# Nanobody edits at a site of mixed hydrophobic and basic character

A surface that sets hydrophobic side chains among lysines, an arginine and exposed backbone poses an awkward chemical problem. A binder has to cover the nonpolar parts while leaving the charges and peptide groups with partners, or with access to water. Here that surface belongs to a lysidine-tRNA(Ile) synthetase C-terminal domain-containing protein from Bacteroidota, and the binder is a nanobody of 114 residues. Every structure and every change in binding described here is computed, and none is measured.

Target sequence: MFVDENALQFPLILRTKQNGDKFIPLGMKGFKKISDYFIDEKVPLHLKSDIPILVNGNGEVIWIAGMRQDNRYKLTKATKKVAIFELENY

Starting nanobody: QVQLVETGGGLVQPGGSLRLSCTASGFTSDIDYMTWYRQAPGKQRELVAVIYVSDNDTNYTDSVRGRFTISRDNTKNMVYLQMNSLKPEDTAVYYCNVNSNPSWGQGTQVTVSS

This is the structural model for those sequences.
Amino acid sequence: MFVDENALQFPLILRTKQNGDKFIPLGMKGFKKISDYFIDEKVPLHLKSDIPILVNGNGEVIWIAGMRQDNRYKLTKATKKVAIFELENY
Amino acid sequence: QVQLVETGGGLVQPGGSLRLSCTASGFTSDIDYMTWYRQAPGKQRELVAVIYVSDNDTNYTDSVRGRFTISRDNTKNMVYLQMNSLKPEDTAVYYCNVNSNPSWGQGTQVTVSS
């Protein structure tokens, strides 16, 4: 997953889902609760607490790791430098 | 299991052109974006180009803007990189990816040398 370096506001937070978490799924214009997103993607209940969520310093969700990027973090024509985040599964 | 196969690399002279192709298979979810990366010896892998599936919007690293064109086949899980006006600094192994999948293909070597 990649984002404009200038979109990052430190510190970044990596955590699991909290009640009321929402994001704008890539390609969409409106917010979706992460709980509703997990239901729509048929995530098993026992895995929902294990999925890492990358959160920007401004409180915005950037990435549901391994699943979906927030559309606000899509690259733009003004992007000069890109930060890359990788999820490693073993 | 996702599989990525890159083809089309080779040896070309400066100013030459190559067209890279990537076949992606084994996806169980919708494709949101497709990408090309490259890695030169002793350097980190860098993003070269991205195409977003929902609107076909594209982005490029500055060093290739105006020379490289990313495109996709809407009816197939294929992505292409048209590389024009190649320079020695474009020498690298080129990798495609889809949705930032953690598994990589073998890549295809591009060598630009006089």
């Amino acid at each position: 997953m990649f984002v404009d370096e200038n979109a990052l506001q430190f510190p970044l937070i990596l955590r699991t889902k909290q009640n009321g978490d929402k994001f704008i799924p890539l390609g969409m214009k409106g917010f979706k609760k992460i709980s509703d997103y997990f239901i729509d993607e048929k995530v098993p209940l026992h895995l929902k607490s294990d999925i890492p969520i990358l959160v920007n310093g401004n409180g915005e969700v950037i990435w549901i790791a391994g699943m979906r990027q927030d559309n606000r973090y899509k690259l733009t024509k003004a992007t000069k430098k890109v930060a890359i985040f990788e999820l490693e599964n073993y | 299991q996702v599989q990525l196969v890159e083809t089309g690399g080779g040896l070309v002279q400066p100013g030459g052109s190559l067209r890279l192709s990537c076949t992606a298979s084994g996806f169980t979810s919708d494709i949101d974006y497709m990408t090309w990366y490259r890695q030169a010896p002793g350097k980190q892998r860098e993003l070269v180009a991205v195409i977003y599936v929902s609107d076909n919007d594209t982005n490029y690293t500055d060093s290739v803007r105006g020379r490289f064109t990313i495109s996709r086949d809407n009816t197939k899980n294929m992505v292409y990189l048209q590389m024009n006006s190649l320079k020695p600094e474009d020498t690298a192994v080129y990798y495609c990816n889809v949705n930032s999948n953690p598994s990589w293909g073998q890549g295809t070597q591009v060598t630009v040398s006089s």

Residues are numbered sequentially along each chain, with no antibody numbering scheme. The target offers Met1, Phe2, Met67, Arg68 and Val82 on strands, and Leu26, Gly27 and the stretch from Lys74 to Lys80 in loops. Each variant is built on the baseline, the best design so far, and compared with it.

## CDR1 and CDR2 against the strands and loops

The variant with arginine in place of Asp32 and serine in place of Asn59 is predicted to associate with the target more readily than the starting design. In CDR1, Asp32 lies against the target's Leu26 and forms a salt bridge with its Arg68. Arg32 instead hydrogen-bonds to the backbone of Met67 and rests against Arg68, despite their like charges. In CDR2, Ser59 keeps the asparagine's contact with the target's Leu75 and its hydrogen bond to the Thr76 backbone.

Nearby, the binder's Val50 reaches Leu75 and its Arg65 bonds to the backbone of the target's Thr79, while its Thr58 loses a backbone hydrogen bond to the target's Lys77. Neither edit can take the credit alone, but the original salt bridge appears dispensable. Both edits enter the baseline.

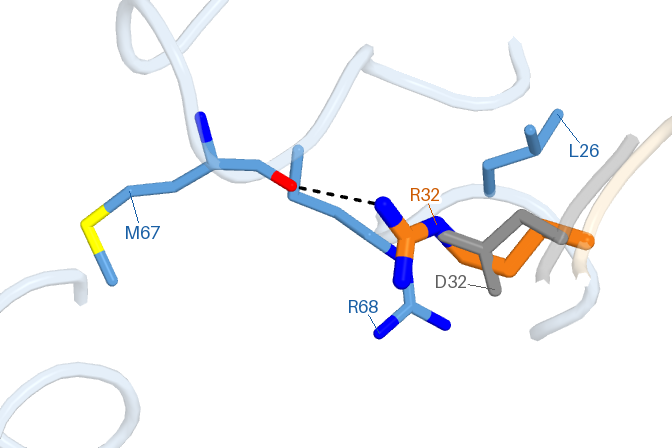
Arginine in place of Asp32 beside the target's Leu26, Met67 and Arg68, with the old side chain gray, the new one orange and target residues blue. The close-ups each come from a single predicted structure, whose polar contacts are dashed; the text goes by what most predictions agree on, which may be fewer bonds.

With phenylalanine in place of Tyr33 and alanine in place of Asp57, predicted binding is greatly reduced. The model finds no reliable pose, so only the old contacts offer clues. Tyr33 covers the target's Phe2 and Leu26, and Asp57 pairs with its Lys74 and Lys77. Since phenylalanine keeps the ring, the lost charge is a plausible cause, though the missing hydroxyl may matter too. Neither edit is kept.

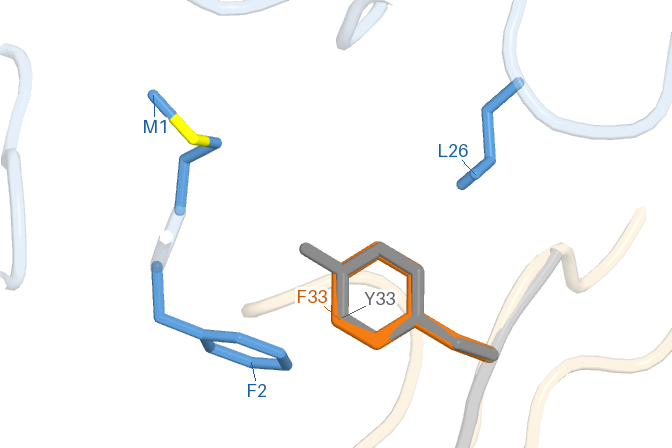
Phenylalanine in place of Tyr33, laid onto the baseline pose near the target's Met1, Phe2 and Leu26.

For glutamine in place of both Thr35 and Ser59, computed affinity is far lower than the baseline's, and no convincing complex forms. Thr35 in CDR1 touches the target's Phe2, and Ser59 sits against its Leu75. Each edit brings a longer polar side chain to a nonpolar contact, but this pair cannot show which is responsible. The baseline stands.

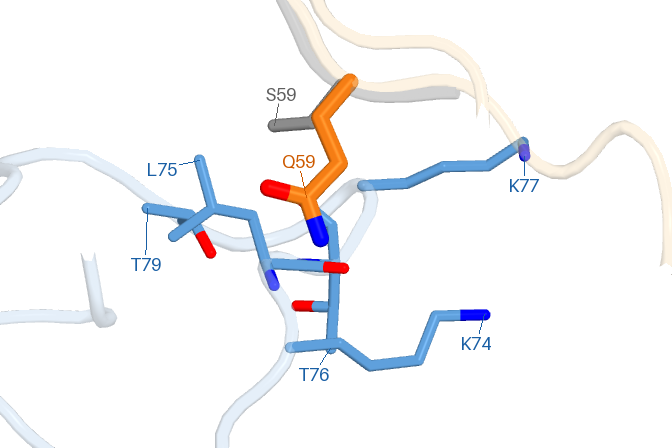
Glutamine in place of Ser59, laid onto the baseline pose beside the target's Lys74, Leu75, Thr76, Lys77 and Thr79.

The computed verdict on glutamine in place of Tyr52 is sharply reduced binding, with the binder's placement left uncertain. This CDR2 tyrosine lies against the target's Leu26 and Lys74 and hydrogen-bonds to the backbone of Leu75. Glutamine can form hydrogen bonds, but it lacks the broad, rigid ring that probably lets tyrosine do both jobs together. Tyr52 stays.

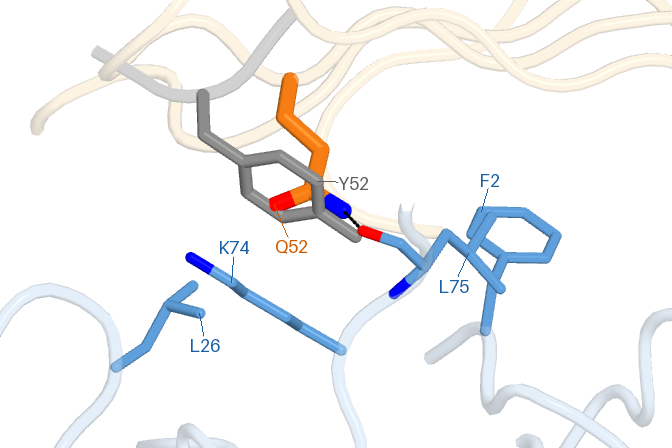
Glutamine in place of Tyr52, with the target's Phe2, Leu26, Lys74 and Leu75.

For the variant with aspartate in place of Ser59 and threonine in place of Ser100, predicted affinity falls steeply, and no pose can be trusted. Ser100 in CDR3 hydrogen-bonds to the backbone of the target's Met1. Threonine keeps that hydroxyl and adds a methyl group, whereas aspartate brings a full charge up to the target's Leu75 and Thr76. Both edits are dropped.

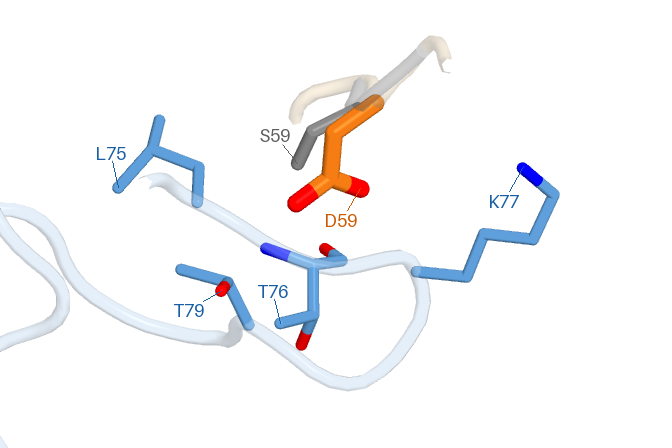
Aspartate in place of Ser59, laid onto the baseline pose near the target's Leu75, Thr76, Lys77 and Thr79.

In this model, aspartate in place of Ser59 on its own appears to leave the binder far worse at binding, again without a dependable pose. It is therefore enough to account for the preceding result. Although the target loop is rich in lysine, serine's actual partners are a leucine and the backbone. A carboxylate there would probably shed water without finding a compensating charge, and it cannot donate a hydrogen bond. Serine remains.

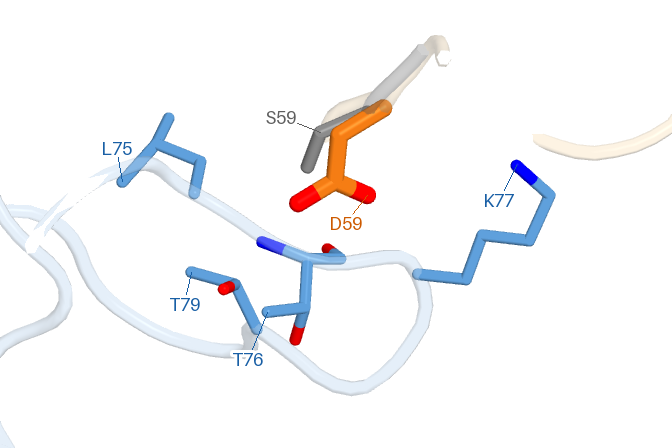
The single edit of aspartate in place of Ser59, overlaid on the baseline pose with the target's Leu75, Thr76, Lys77 and Thr79.

## The patch at the target's Leu26 and Arg68

The variant with phenylalanine in place of Arg32 is predicted to associate more readily than the baseline. It gives up the hydrogen bond to the target's Met67 backbone, but removes the positive charge beside Arg68 and restores contact with Leu26 while still touching Arg68. An aromatic ring suits both neighbors, since it can bury leucine surface and lie along an arginine without repulsion. That combination probably outweighs the lost bond, and Phe32 joins the baseline.

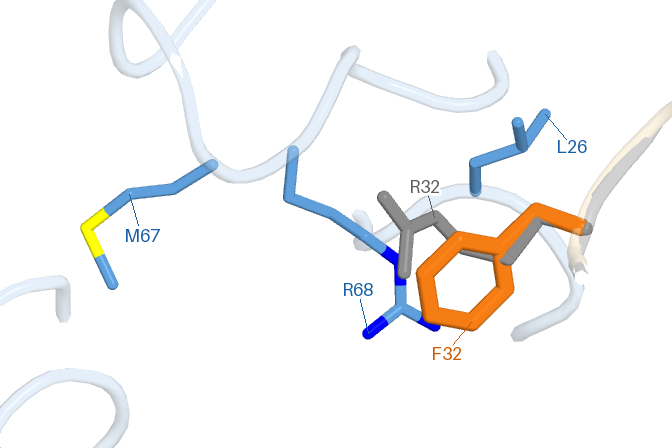
Phenylalanine in place of Arg32, with the target's Leu26, Met67 and Arg68.

## CDR2 along the lysine-rich loop

With glutamate in place of Asp55 and asparagine in place of Ser59, binding is expected to be reduced. The edited positions keep their partners: Glu55 pairs with the target's Lys74, and Asn59 touches Leu75 and bonds to the Thr76 backbone. The losses come elsewhere. The binder's Val50 leaves Leu75, its Asp57 loses the salt bridge to Lys77, and its Arg65 loses a hydrogen bond to the Lys77 backbone. The longer side chains may shift CDR2 along the loop, though their effects cannot be separated. Neither is retained.

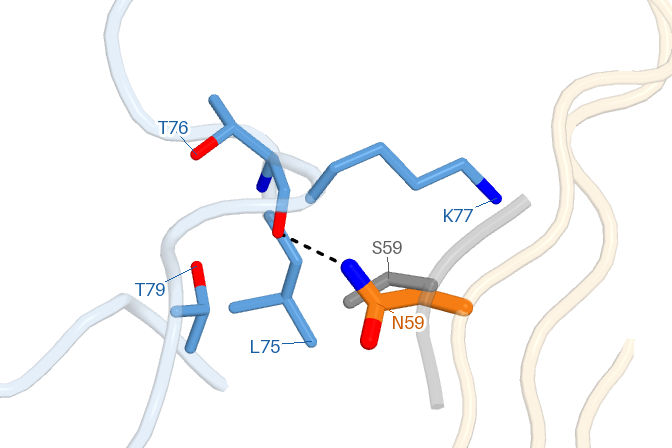
Asparagine in place of Ser59 beside the target's Leu75, Thr76, Lys77 and Thr79.

For glutamine in place of Ser59 alone, predicted affinity is far lower, and the complex has no well-defined arrangement. This edit thus does harm without any change at Thr35. Asparagine, just one methylene shorter, can still hold serine's contacts, so glutamine may carry its amide past the point where it can bond to the target backbone. The baseline is unchanged.

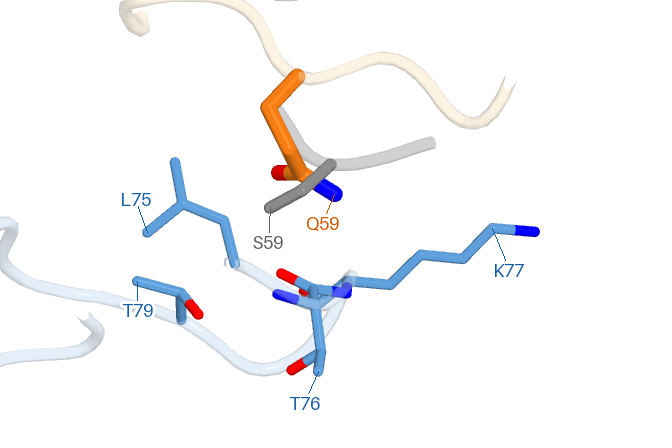
Glutamine in place of Ser59, with the target's Leu75, Thr76, Lys77 and Thr79.

## Around the target's Phe2 and Leu75

The computed verdict on arginine in place of Val50 is greatly reduced binding, with no credible docking. Val50 in CDR2 touches the target's Phe2 and Leu75. Arginine would likely crowd this nonpolar space and bury a positive charge close to an already basic loop. Valine stays.

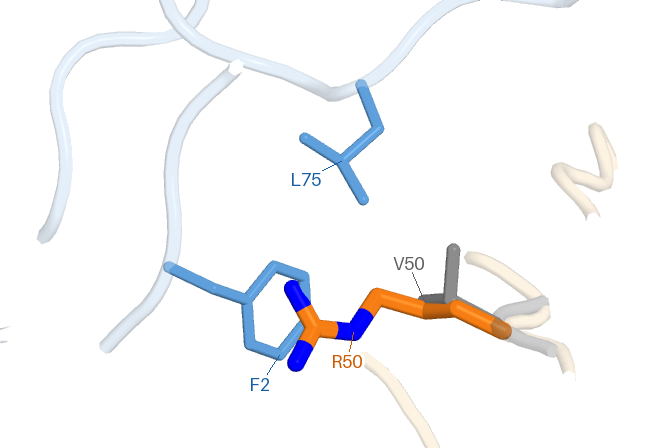
Arginine in place of Val50, laid onto the baseline pose near the target's Phe2 and Leu75.

For the variant with leucine in place of Val50 and threonine in place of Ser54, predicted affinity falls. Leu50 keeps the target's Phe2 but loses Leu75, while Thr54 settles against Gly27, which serine only grazes. The binder's Tyr37 gains contact with Phe2 and its Tyr52 with Leu75, but its Tyr33 comes away from Leu26. The added bulk seems to rearrange the hydrophobic contacts without improving their fit. Neither edit can be singled out, and both are set aside.

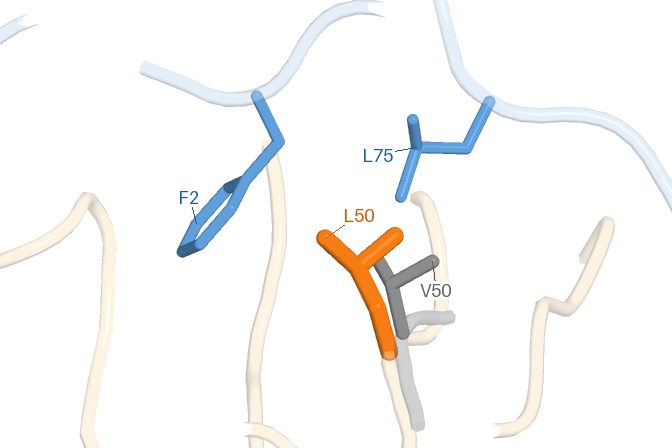
Leucine in place of Val50, with the target's Phe2 and Leu75.

In this model, aspartate in place of Ser59, now on the baseline carrying Phe32, appears to leave the binder much worse at binding. Once more the pose is unresolved. The ring in CDR1 evidently does not offset the likely cost of a charge beside the target's Leu75, and the edit is discarded.

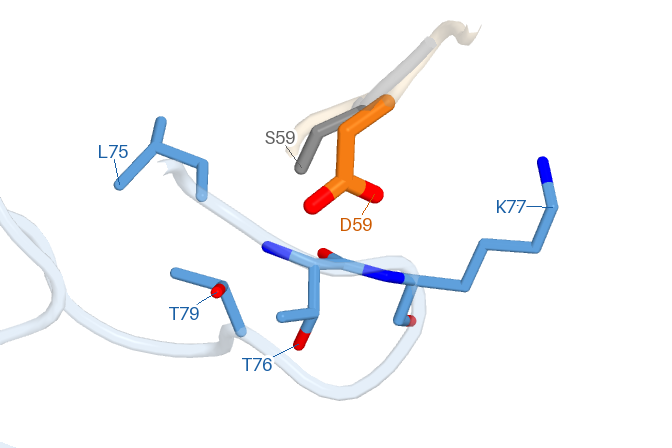
Aspartate in place of Ser59, laid onto the pose of the Phe32 baseline with the target's Leu75, Thr76, Lys77 and Thr79.

## CDR3 at the target's N-terminus

The variant with leucine in place of Ser100 is predicted to associate less readily than the baseline. In the current pose, serine only brushes the target's Met1 and Phe2, and leucine makes similarly glancing contact with Met1, Ile84 and Phe85. Such faint contacts explain little. Leucine may simply add nonpolar surface with nowhere to bury it, while removing a hydroxyl able to bond to Met1. Ser100 is kept.

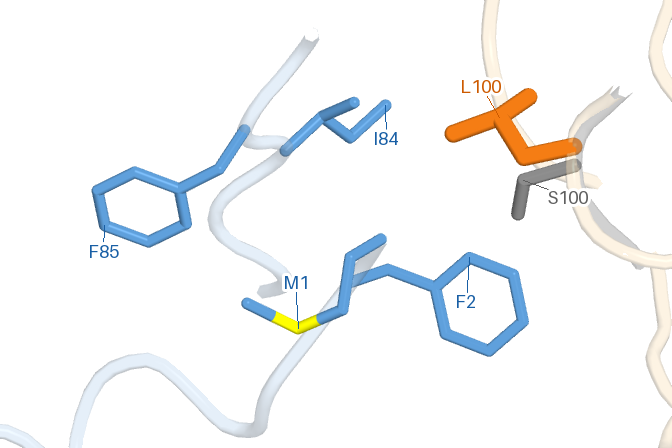
Leucine in place of Ser100, with the target's Met1, Phe2, Ile84 and Phe85.

## The target surface from Leu26 to Val82

With leucine in place of Tyr52, predicted binding is severely reduced, and the model cannot place the binder with confidence. Leucine supplies hydrophobic surface for the target's Leu26, but has neither a flat ring nor a hydroxyl to reach the Leu75 backbone. Taken with the glutamine result, this suggests that neither polarity nor hydrophobicity alone replaces tyrosine, which remains.

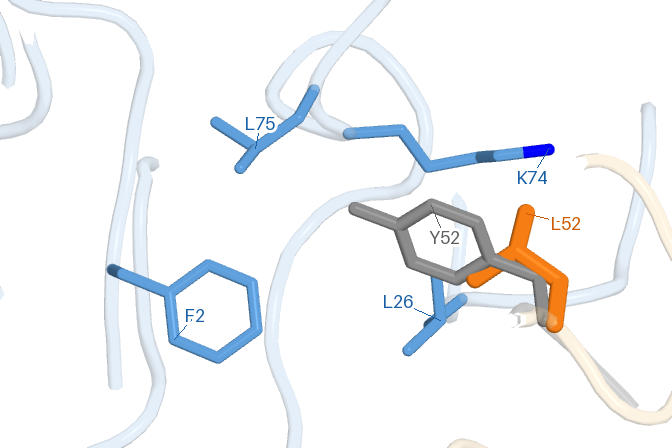
Leucine in place of Tyr52, laid onto the baseline pose near the target's Phe2, Leu26, Lys74 and Leu75.

For leucine in place of Tyr52 together with asparagine in place of Ser59, computed affinity is far lower. The binder adopts a different pose, in which Leu52 meets the target's Thr79, Lys80 and Val82, and Asn59 touches Ile84 and bonds to the Val82 backbone. These contacts come at the expense of both positions' original partners, consistent with Tyr52 anchoring the baseline arrangement. Neither edit is carried forward.

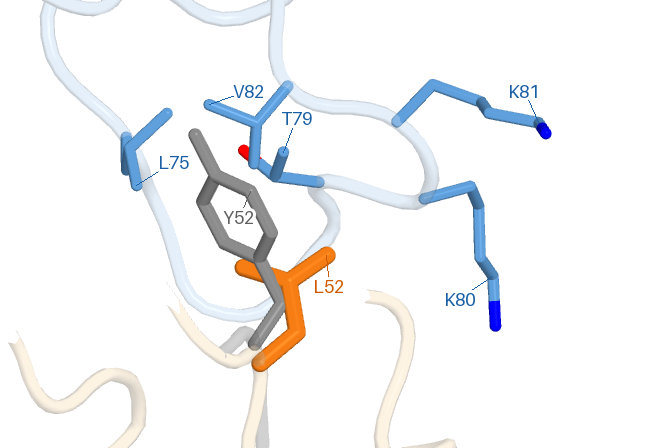
Leucine in place of Tyr52, with the old binder laid onto the new pose beside the target's Leu75, Thr79, Lys80, Lys81 and Val82.

The computed verdict on tryptophan in place of Ser59 is improved binding. Trp59 keeps contact with the target's Leu75, extends over Thr79 and Val82, and hydrogen-bonds to the backbone of Thr79 instead of Thr76. The gain comes even though the binder's Val50 loses Leu75 and its Arg65 loses its bonds to the Lys77 and Thr79 backbone.

Size alone therefore cannot explain the glutamine result at this position. The rigid indole probably succeeds by covering a broad nonpolar patch while offering a hydrogen-bond donor, a combination that glutamine and aspartate lack. Trp59 enters the baseline.

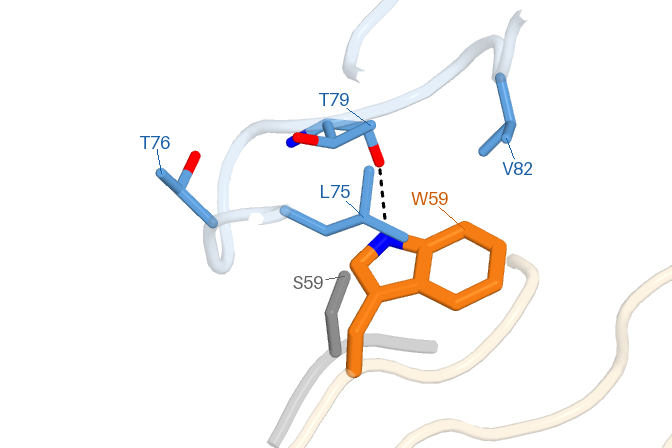
Tryptophan in place of Ser59, with the target's Leu75, Thr76, Thr79 and Val82.

## CDR1 over the target's Phe2

For the variant with isoleucine in place of Thr35, predicted affinity falls. Both side chains touch the target's Phe2, so the contacts do not explain the difference. Isoleucine may be too large for the space, or threonine's hydroxyl may support the binder's own structure. Thr35 is retained.

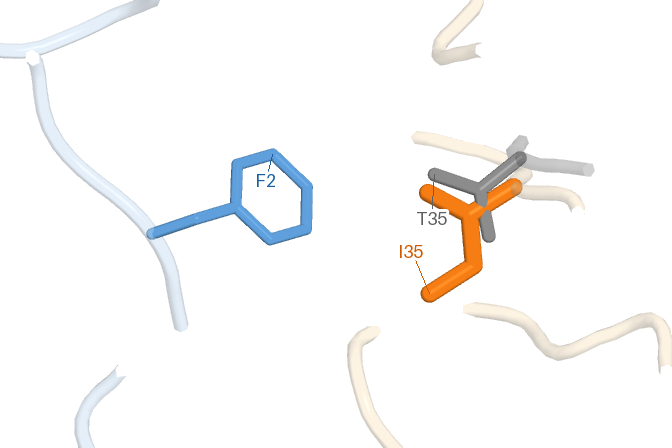
Isoleucine in place of Thr35 beside the target's Phe2.

## What the target wants from a binder

The best design carries phenylalanine in place of Asp32 and tryptophan in place of Asn59. It is predicted to bind far better than the starting nanobody, and its interface is modelled with confidence.

Final nanobody: QVQLVETGGGLVQPGGSLRLSCTASGFTSDIFYMTWYRQAPGKQRELVAVIYVSDNDTWYTDSVRGRFTISRDNTKNMVYLQMNSLKPEDTAVYYCNVNSNPSWGQGTQVTVSS

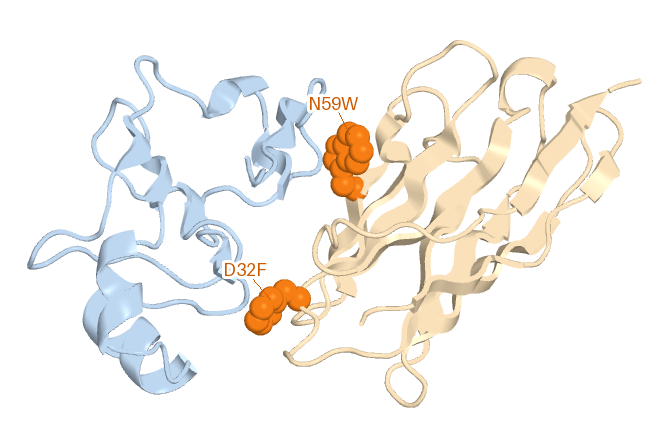
The whole final complex, with the target pale blue, the binder pale orange and the side chains that differ from the start shown as orange spheres.

The predictions favor aromatic side chains at three binder positions. Phe32 covers the target's Leu26 and Arg68. Tyr52 spans Leu26 and Lys74 and bonds to the Leu75 backbone, while Trp59 covers Leu75, Thr79 and Val82 and bonds to the Thr79 backbone.

Around the target's Phe2, they favor keeping the existing fit of the binder's Tyr33, Thr35, Leu47 and Val50, with a small, polar Ser100 bonding to the target's Met1 backbone. The binder's acids sit where lysines can meet them: Asp55 with the target's Lys74, Asp57 with Lys74 and Lys77, and Asp62 with Lys80. The binder's Thr58 also hydrogen-bonds to Lys77. These polar contacts are features of the final model, and their individual worth is untested.

The predictions disfavor aspartate or glutamine at binder position 59, arginine at 50, glutamine or leucine at 52, and larger aliphatic side chains at 35 or 100. Overall, they favor rings over the target's broad nonpolar patches, compact side chains where the fit is already close, and negative charge only where a lysine can pair with it.